# Reading an antibody interface on a MIP18 family-like protein

The target is the MIP18 family-like domain-containing protein from Methylobacterium nodulans.

Target sequence: MKRKSKTRTEIADILLQHIRRVPGGEHIRGIRIGPRTDVTVLPSFVIDVDAQAGDEANTAVDAIRRMIPILYEIYDVKNFAVH

Starting antibody Fv, the first parent sequence: VH: QVQLQQPGAELVKPGASVKLSCKASGYTLTNVYMHWVKQRPGRGLEWIGRIIPDFGIAAYNEKFKSKATLTVDKPSSTAYMALSSLTSADSAVYYCAREIFLLPDNAMYWGQGTTLTVSS VL: QAVVTQESALTTSPGETVTLTCRSSTGAITTSNDVNWVQEKPDHLFTGLIGGTSNRVPGVPARFSGSLIGDKAALTITGGQTEDEAIYFCALELGSSMVFGGGTKLTVL

Folding the sequences together gives this model.
């Protein structure tokens, strides 16, 4: 089965859209996804959280960590920059 | 196709608790929200909450936070809603509805509903 | 408490185009809000029509379309048919919550 291609930026946009539905998702300001070192490894990522969120963002942060593998199964995510 | 199977009716006494079921057939509960909705005559639809079965994360309408608890049994592809401290105001039809997420089409598929009657 | 408002009733005829609207008390409905449209037919038969504001559910006839018009979400039925006589609800995503409108009863004469 051929998966639709997405960039890492497009995956981050999908995550931000869907995280609004999770408790504490309003505290997520941005998500940046790094390249994978190989196709069997999940990417590194940085989640930008509103400084005043405290523990209120914890559920949303956990959800993002768990959504990333699902998105990488659904989509063929481009790993590297073109020169 | 995807079917959501709900019992047609439940009869319970005031003060009791009930656990309503919603079984998905022909589909696993991955990449979805499972919503629960209340319908009373003349009162339209009220959203109770939703659960992400993969994560066990639920969001609730504030009105129902002390009334409803959403859970999932992933091996049986069955979602549950427990309702506590039942009163006549809880008599209604309760629907489960599956919404696909993380895909370009956010399709919703509804169960047939369970008629809950709370009566002495 | 957010209130989602729909026309209470609309009447159309077979072959006519009709547009149902969905308005939020919290402000304009934008591309940052997801809107679902759901059809209710007799005996509590609920069918999802539109998800994500404009995405037609697979198997739903092409005459149904979802869009944003001004500050509102809209469901347009192009060339309505007698079987489209039903109650139509919008459901608006607001943060981690969803809010249903009161429903529009569509009569097709």
């Amino acid at each position: 089965m051929k998966r639709k291609s997405k960039t890492r930026t497009e995956i981050a946009d999908i995550l931000l859209q869907h995280i609004r539905r999770v408790p504490g998702g309003e505290h997520i300001r941005g998500i940046r996804i790094g390249p994978r070192t190989d196709v069997t490894v999940l990417p590194s990522f940085v989640i930008d959280v509103d400084a005043q969120a405290g523990d209120e963002a914890n559920t949303a942060v956990d959800a993002i960590r768990r959504m990333i593998p699902i998105l990488y199964e659904i989509y063929d995510v481009k790993n590297f920059a073109v020169h | 196709q995807v079917q959501l199977q709900q019992p047609g009716a439940e009869l319970v006494k005031p003060g009791a608790s009930v656990k309503l079921s919603c079984k998905a057939s022909g589909y696993t509960l991955t990449n979805v929200y499972m919503h629960w909705v209340k319908q009373r005559p003349g009162r339209g639809l009220e959203w109770i909450g939703r659960i992400i079965p993969d994560f066990g994360i639920a969001a609730y309408n504030e009105k129902f936070k002390s009334k409803a608890t959403l859970t999932v049994d992933k091996p049986s592809s069955t979602a549950y809603m427990a309702l506590s401290s039942l009163t006549s105001a809880d008599s209604a039809v309760y629907y489960c509805a599956r919404e696909i997420f993380l895909l370009p089409d956010n399709a919703m598929y509804w169960g047939q509903g369970t008629t809950l009657t709370v009566s002495s | 408490q957010a209130v989602v408002t729909q026309e209470s009733a609309l009447t159309t005829s077979p072959g006519e185009t009709v547009t149902l609207t969905c308005r939020s008390s919290t402000g304009a409905i934008t591309t940052s809000n997801d809107v679902n449209w759901v059809q209710e037919k007799p005996d509590h038969l609920f069918t999802g029509l539109i998800g994500g504001t404009s995405n037609r559910v697979p198997g739903v006839p092409a005459r149904f379309s979802g869009s944003l018009i001004g500050d509102k979400a809209a469901l347009t039925i192009t060339g309505g048919q007698t079987e489209d006589e039903a109650i139509y609800f919008c459901a608006l995503e607001l943060g981690s919550s969803m809010v249903f409108g009161g429903g529009t009863k569509l009569t097709v004469l």

Every structure and every binding outcome described here is computed, not measured, and any of them may be mistaken.

## Heavy-chain CDR-H3 beside target Ile74

The first candidate carries one mutation, heavy-chain p.Leu103Tyr (numbers simply count along each chain). Leu103 sits in CDR-H3, where its greasy side chain packs against target Ile74. The change is predicted to be strongly damaging, so the parent sequence stays as it is. The model finds no reliable placement for the variant, leaving no new contacts to read. Tyrosine is bulkier than leucine and carries a polar hydroxyl, which may suit this greasy contact poorly.

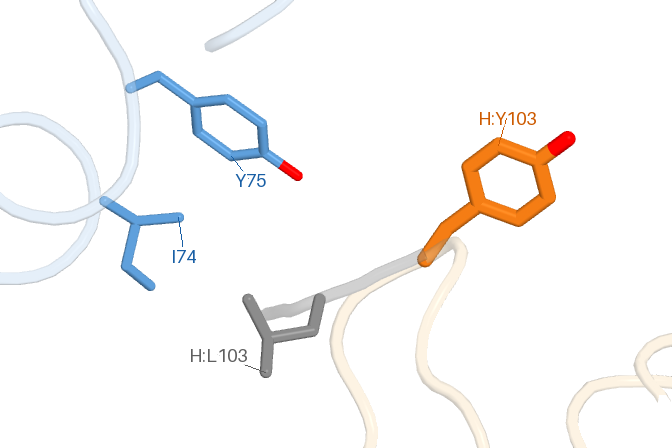
Heavy-chain p.Leu103Tyr laid onto the parent's pose, with the old side chain in gray, the new one in orange and target Ile74 and Tyr75 in blue. The close-ups each come from a single predicted structure, whose polar contacts are dashed; the text goes by what most predictions agree on, which may be fewer bonds.

## Heavy-chain CDR-H1 and CDR-H2 along the target helix

The next candidate combines three mutations: heavy-chain p.Asn31Leu in CDR-H1, heavy-chain p.Ile57Phe in CDR-H2 and light-chain p.Glu93Asn in CDR-L3. In the parent, Asn31 only grazes target Ile70 and Ile74, Ile57 packs against target Thr59 and Ala63, and Glu93 both packs on target Arg21 and forms a salt bridge with it. The set falls far behind in the prediction and is not carried forward. Again no trustworthy pose emerges, and the three effects cannot be separated. One plausible contributor is asparagine's lack of charge, which rules out the salt bridge from position 93.

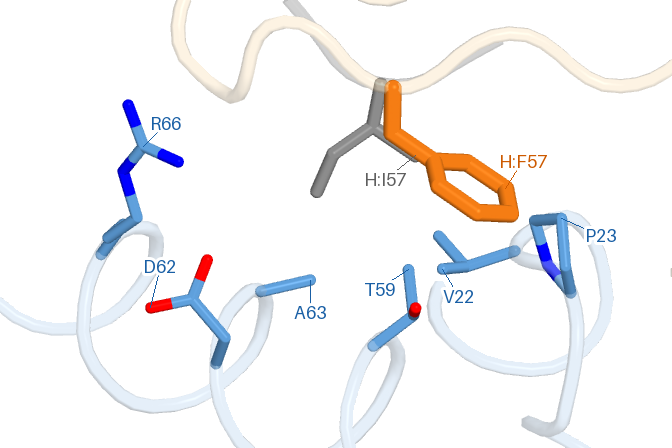
Heavy-chain p.Ile57Phe laid onto the parent's pose, near target Thr59, Ala63 and Arg66.

Heavy-chain p.Phe55Ile is then tried alone. Phe55, in CDR-H2, lays its ring against target Ala63, Arg66, Met67 and Ile70, while its backbone hydrogen-bonds to Arg66. The calculation strongly disfavors the mutation, and the parent sequence is kept. With no dependable pose, the new contacts are unknown. Isoleucine is smaller than phenylalanine and not aromatic, so it may cover less of this surface.

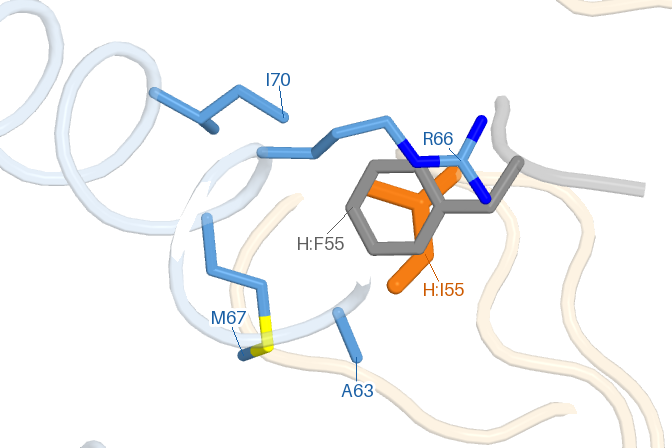
Heavy-chain p.Phe55Ile beside target Ala63, Arg66, Met67 and Ile70.

The following candidate repeats p.Phe55Ile in new company, adding p.Asn31Arg in CDR-H1 and p.Gly56Asp in CDR-H2, all in the heavy chain. The parent's Asn31 makes only glancing contact with target Ile70 and Ile74, Phe55 has the contacts just described, and Gly56 has no steady contact with the target. This time the candidate comes out ahead, and all three mutations enter the parent sequence. Arg31 now packs on Ile70 and Ile74 and forms a salt bridge with target Glu73. Ile55 keeps Ala63, Arg66 and Met67, along with the backbone hydrogen bond, but gives up Ile70, which heavy-chain Asp54 now covers. Asp56 just brushes Arg66. Elsewhere, heavy-chain Tyr33 gains a hydrogen bond to target His18, and light-chain Ser96 packs on target Val22. The opposite charges of Arg31 and Glu73 offer a likely reason for the gain, but the three mutations arrive together and none can claim it alone.

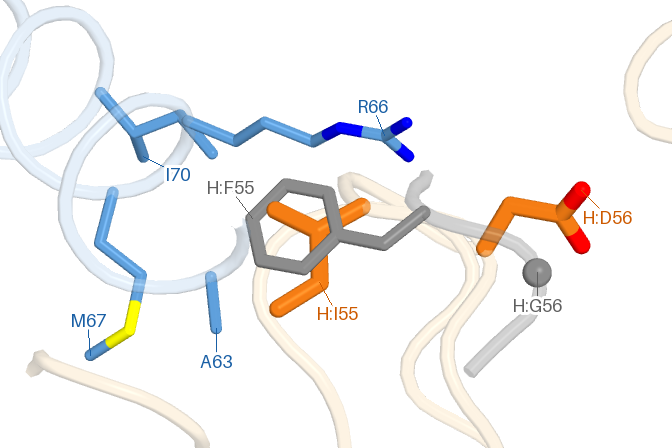
Heavy-chain p.Phe55Ile and p.Gly56Asp beside target Ala63, Arg66, Met67 and Ile70.

## Both chains around target Arg21 and His18

Light-chain p.Ser96Leu changes a small CDR-L3 residue that packs on target Arg21, Val22 and Pro23. The candidate ranks lower than the parent sequence, which is retained. Leu96 touches the same three residues, but heavy-chain Ala59 loses its packing on Pro23. A larger side chain may crowd this edge enough to disturb its neighbor.

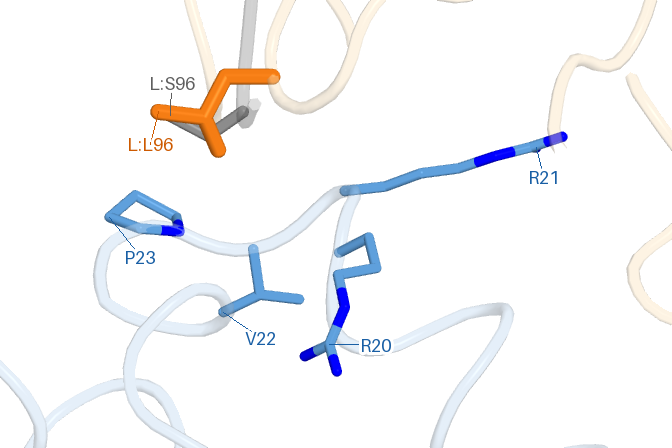
Light-chain p.Ser96Leu beside target Arg20, Arg21, Val22 and Pro23.

Heavy-chain p.Tyr33Lys replaces a CDR-H1 aromatic that hydrogen-bonds to target His18 and packs on target Arg21. It is predicted to be severely damaging and is dropped. No confident arrangement is available for Lys33. Lysine brings a positive charge close to the positive Arg21 and removes the aromatic ring, a poor exchange on general grounds.

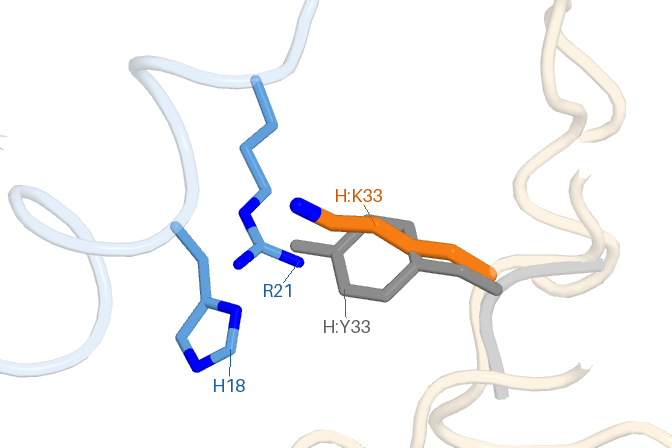
Heavy-chain p.Tyr33Lys laid onto the parent's pose, beside target His18 and Arg21.

Heavy-chain p.Phe101Tyr alters a CDR-H3 residue whose ring packs on target His18 and Met67. The prediction shows a large loss, and the parent sequence does not change. Tyr101 only skims target Ile70. The salt bridge between Arg31 and Glu73 disappears as well, as does the packing of heavy-chain Leu102 on Ile70. Since the aromatic ring is retained, the added polar hydroxyl is the likeliest culprit.

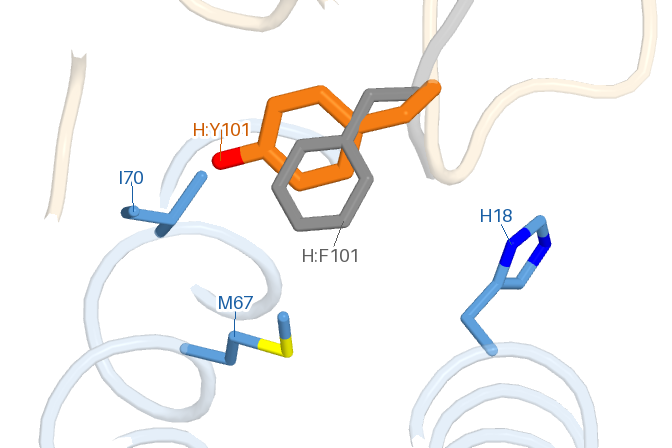
Heavy-chain p.Phe101Tyr beside target His18, Met67 and Ile70.

Heavy-chain p.Phe101Gly tests the same position from the other direction, removing the side chain that packs on His18 and Met67. This candidate also ranks far lower and is set aside. Gly101 has no steady contact with the target. Leu102 picks up a backbone hydrogen bond to His18, but the Arg31 salt bridge with Glu73 is lost, together with light-chain Glu93's packing on Arg21. Glycine has no side chain to fill the space, which probably accounts for much of the deficit.

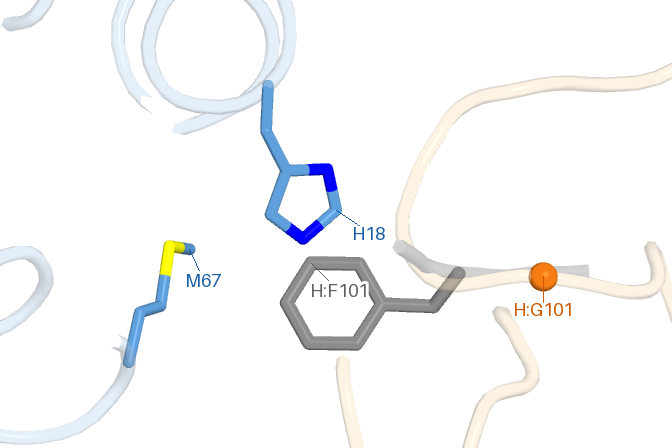
Heavy-chain p.Phe101Gly beside target His18 and Met67.

Light-chain p.Asp34Leu exchanges a CDR-L1 acid that forms a salt bridge with target Arg21. The mutation is disfavored by the calculation, and the parent sequence holds. Leu34 still packs on Arg21, but without a charge to pair with it. Also gone are the Arg31 salt bridge with Glu73 and the packing of light-chain Ser96 on Val22 and Pro23. A greasy side chain is a weak partner for a charged arginine, which may explain part of the drop.

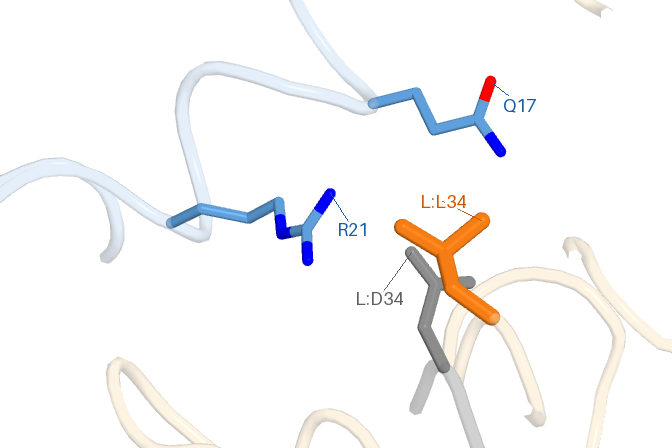
Light-chain p.Asp34Leu beside target Gln17 and Arg21.

## The heavy-chain CDR-H3 loop and its CDR-H1 neighbor

Heavy-chain p.Ile100Leu changes a CDR-H3 residue that has no steady contact with the target. The calculation favors it by a wide margin, and Leu100 joins the parent sequence. The new side chain merely brushes His18, while nearby Leu102 gains a backbone hydrogen bond to that same residue. Leucine and isoleucine match in size and greasiness, so these contacts do not really explain so large a predicted gain; a subtle shift in the loop is one possibility.

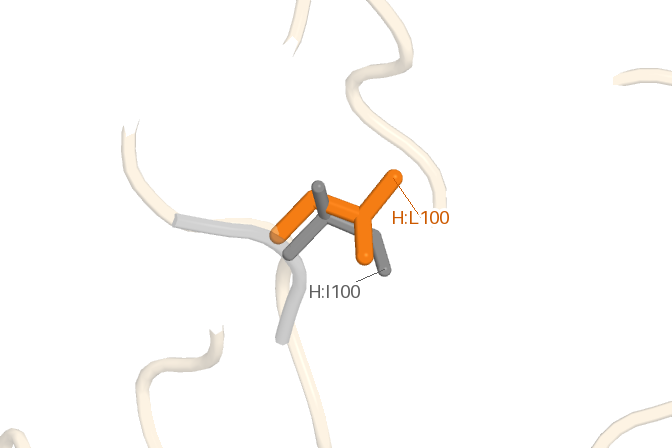
Heavy-chain p.Ile100Leu, with no target residue close enough to be drawn.

Heavy-chain p.Arg31Leu removes the CDR-H1 arginine that packs on Ile70 and Ile74 and pairs with Glu73. It comes out behind in the prediction, so Arg31 remains. Leu31 packs on target Leu71, Ile74 and Tyr75, a fair greasy footprint. Around it, Phe101 gains a backbone hydrogen bond to His18 but loses Met67, Leu102 loses its own backbone bond to His18, and heavy-chain Ile57 leaves Val22. The leucine cannot replace the charge pairing with Glu73, which is the simplest reading of the result.

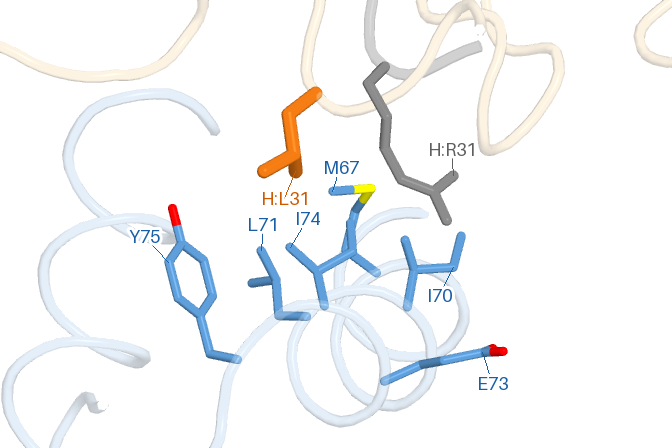
Heavy-chain p.Arg31Leu among target Met67, Ile70, Leu71, Glu73, Ile74 and Tyr75.

Heavy-chain p.Leu103Tyr returns, now tested on the updated parent sequence, where Leu103 still packs on Ile74. It ranks lower, and leucine is kept. Tyr103 holds on to Ile74 and even adds a backbone hydrogen bond to His18, while Ile57 loses its packing on Thr59. The contacts alone do not account for the loss; as before, extra bulk and a hydroxyl in a greasy spot are a reasonable suspicion.

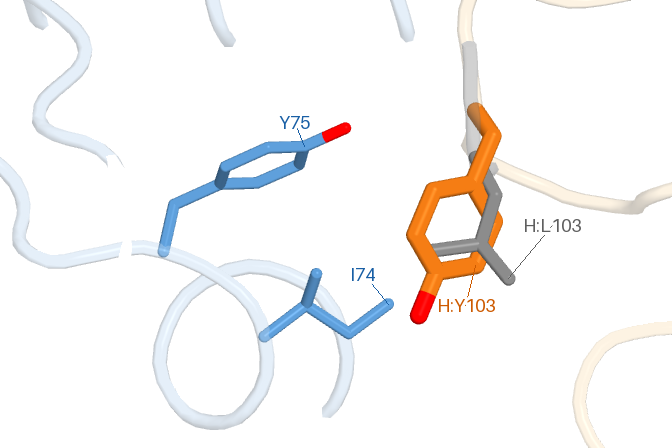
Heavy-chain p.Leu103Tyr on the updated parent, beside target Ile74 and Tyr75.

## Combined changes across the two chains

Three light-chain mutations come together next: p.Ser32Gly and p.Asp34Arg in CDR-L1, and p.Glu93Arg in CDR-L3. Ser32 offers a backbone hydrogen bond to target Arg20, while Asp34 and Glu93 each form a salt bridge with Arg21. The combination is predicted to be heavily damaging and goes no further. No pose can be trusted here. Two acids facing Arg21 have become two arginines, so repulsion between like charges is the probable cause, though the separate shares are unknown.

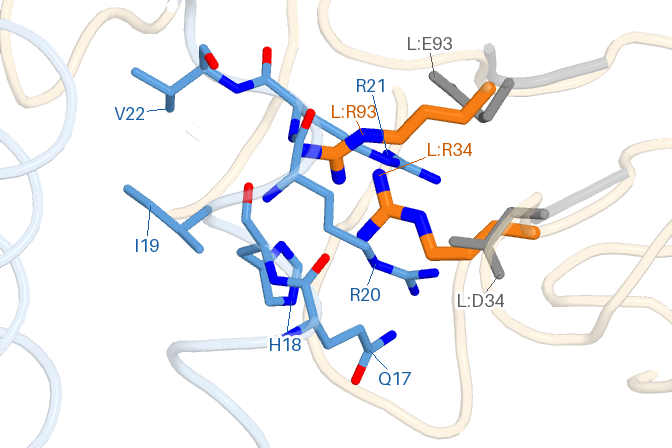
Light-chain p.Asp34Arg and p.Glu93Arg laid onto the parent's pose, near target Arg20 and Arg21.

Another triple candidate joins heavy-chain p.Ile52His in CDR-H2, heavy-chain p.Phe101Ile in CDR-H3 and light-chain p.Ser96Arg in CDR-L3. Ile52 barely reaches Val22, Phe101 packs on His18 and Met67, and Ser96 packs on Arg21. The prediction places it far behind, leaving the parent sequence in force. The new contacts cannot be read with confidence. Arg96 would put another positive charge near Arg20 and Arg21, a possible contributor among three.

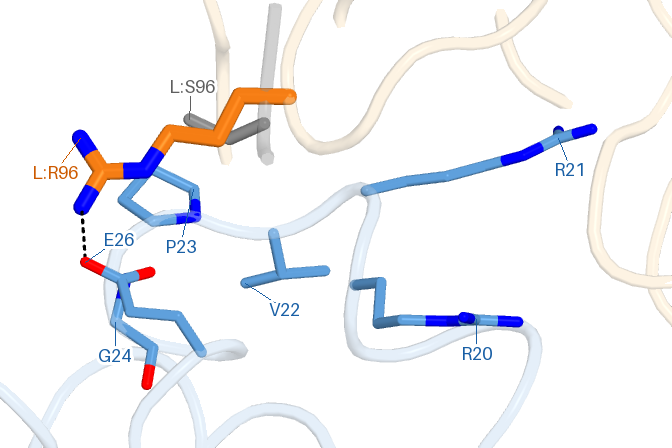
Light-chain p.Ser96Arg near target Arg20, Arg21, Val22 and Glu26.

The next set is heavy-chain p.Leu102Phe and p.Pro104Asp, both in CDR-H3, with light-chain p.Ser32Thr. Leu102 packs on His18, Met67, Ile70 and Leu71 and makes backbone hydrogen bonds to His18 and Tyr75. Pro104 lightly touches Tyr75, and Ser32 has its backbone bond to Arg20. Together the mutations bring a large predicted loss and are rejected. Phe102 reaches Ile14 and Ile74 but drops Ile70 and the His18 bond; Asp104 forms a salt bridge with target Lys4; Thr32 loses steady contact. Arg31 also leaves Ile70, Ile57 leaves Val22 and Leu103 leaves Ile74. The larger Phe102 may displace its neighbors, and the new salt bridge does not make up for the losses.

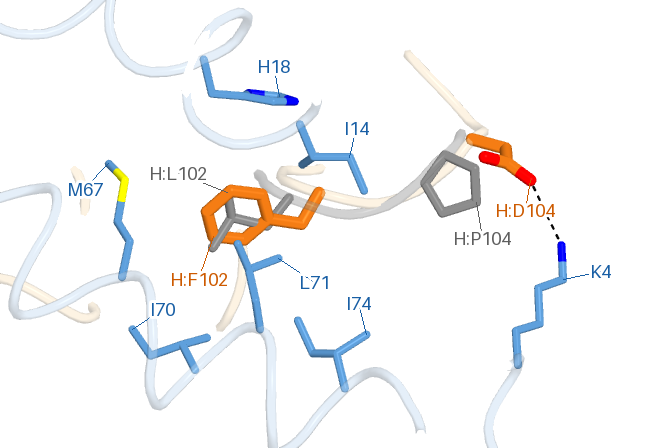
Heavy-chain p.Leu102Phe and p.Pro104Asp near target Lys4, Ile14, His18, Met67 and Ile74.

Heavy-chain p.Tyr33Phe and p.Leu100Gly are then combined with light-chain p.Ser96Thr. Tyr33 hydrogen-bonds to His18 and packs on His18 and Arg21, Leu100 just brushes His18, and Ser96 packs on Arg21. The calculation strongly disfavors the trio, and none of it is adopted. Without a reliable pose, the blame cannot be divided. Phenylalanine does lack the hydroxyl that tyrosine can use for hydrogen bonding, which may matter at His18.

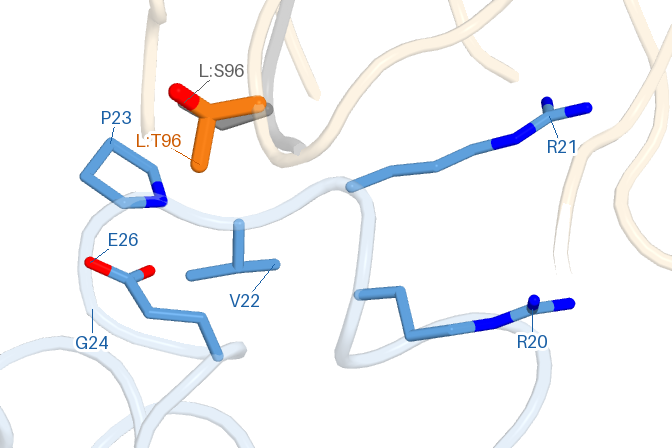
Light-chain p.Ser96Thr laid onto the parent's pose, near target Arg20, Arg21, Val22 and Pro23.

## Single changes revisited at His18 and Arg21

Heavy-chain p.Phe101Tyr is tested again, this time with Leu100 in the parent sequence. Phe101 still packs on His18 and Met67. The mutation is once more predicted to be very damaging, and phenylalanine stays. Tyr101 makes only faint contact with His18, Met67 and Ile70; Tyr33 no longer packs on His18, Ile57 leaves Val22, and Leu102 loses its backbone bond to His18. The hydroxyl again looks ill suited to this greasy contact.

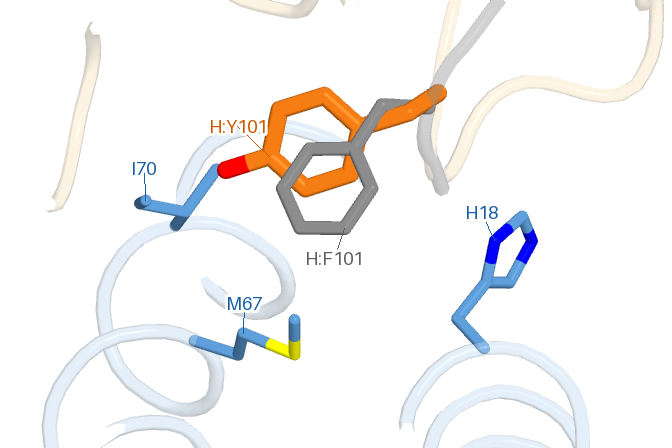
Heavy-chain p.Phe101Tyr on the updated parent, beside target His18, Met67 and Ile70.

Light-chain p.Asp34Ser revisits the CDR-L1 acid and its salt bridge with Arg21. It is predicted to be tolerated, ranking level with the parent sequence, which is nevertheless left unchanged. Ser34 has no steady contact with the target, and Glu93 loses its packing on Arg21. The salt bridges that Glu93 and heavy-chain Glu99 make with Arg21 remain, which may be why one fewer acid costs so little.

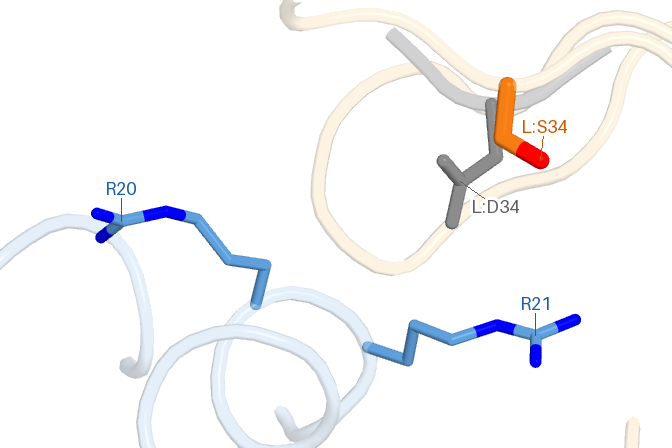
Light-chain p.Asp34Ser beside target Arg20 and Arg21.

## The complete interface

The best design overall is the parent sequence that contains Leu100. It differs from the start by heavy-chain p.Asn31Arg, p.Phe55Ile, p.Gly56Asp and p.Ile100Leu, and is predicted to rank far ahead of it.

Final antibody Fv: VH: QVQLQQPGAELVKPGASVKLSCKASGYTLTRVYMHWVKQRPGRGLEWIGRIIPDIDIAAYNEKFKSKATLTVDKPSSTAYMALSSLTSADSAVYYCARELFLLPDNAMYWGQGTTLTVSS VL: QAVVTQESALTTSPGETVTLTCRSSTGAITTSNDVNWVQEKPDHLFTGLIGGTSNRVPGVPARFSGSLIGDKAALTITGGQTEDEAIYFCALELGSSMVFGGGTKLTVL

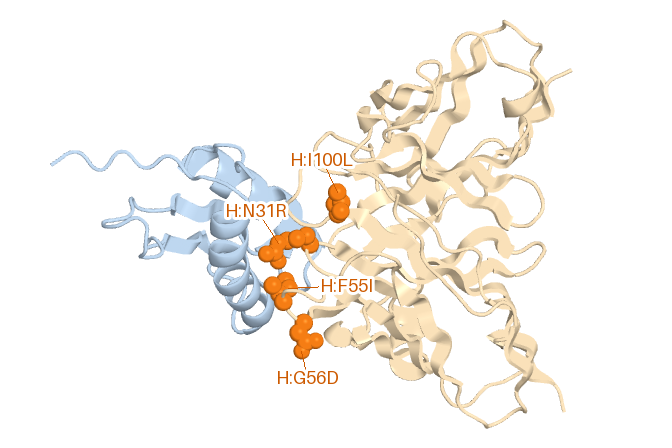
The whole final complex, with the target in pale blue, the antibody in pale orange and the side chains that differ from the start as orange spheres.

## What this target wants from a binder

The predictions favor a greasy CDR-H3 against the target's helices. Phe101 is the clearest case: tyrosine fails there twice and glycine once, so position 101 appears to need an aromatic side chain without a hydroxyl. Leucine is preferred to tyrosine at 103. Leu102 sits at the center of the greasy patch, but its phenylalanine variant was tested only in a combination. Leucine at 100 is strongly favored over isoleucine for reasons the contacts leave open.

Target Arg21 calls for acidic partners. Glu99 and Glu93 supply them, though Glu99 was never varied and Glu93 changed only alongside other mutations. At light-chain 34, aspartate and serine rank alike while leucine falls behind, so an acid is acceptable but not essential. Adding positive charge here looks unwise: Tyr33Lys fares badly alone, as do the arginine-bearing combinations. Tyr33 itself appears valuable for its ring and its bond to His18.

Near Glu73, a positive side chain at heavy-chain 31 is favored, since leucine there is a step down. Position 55 depends on its surroundings: isoleucine is damaging alone but acceptable beside Arg31 and Asp56. At light-chain 96, a small serine is a safer choice than leucine.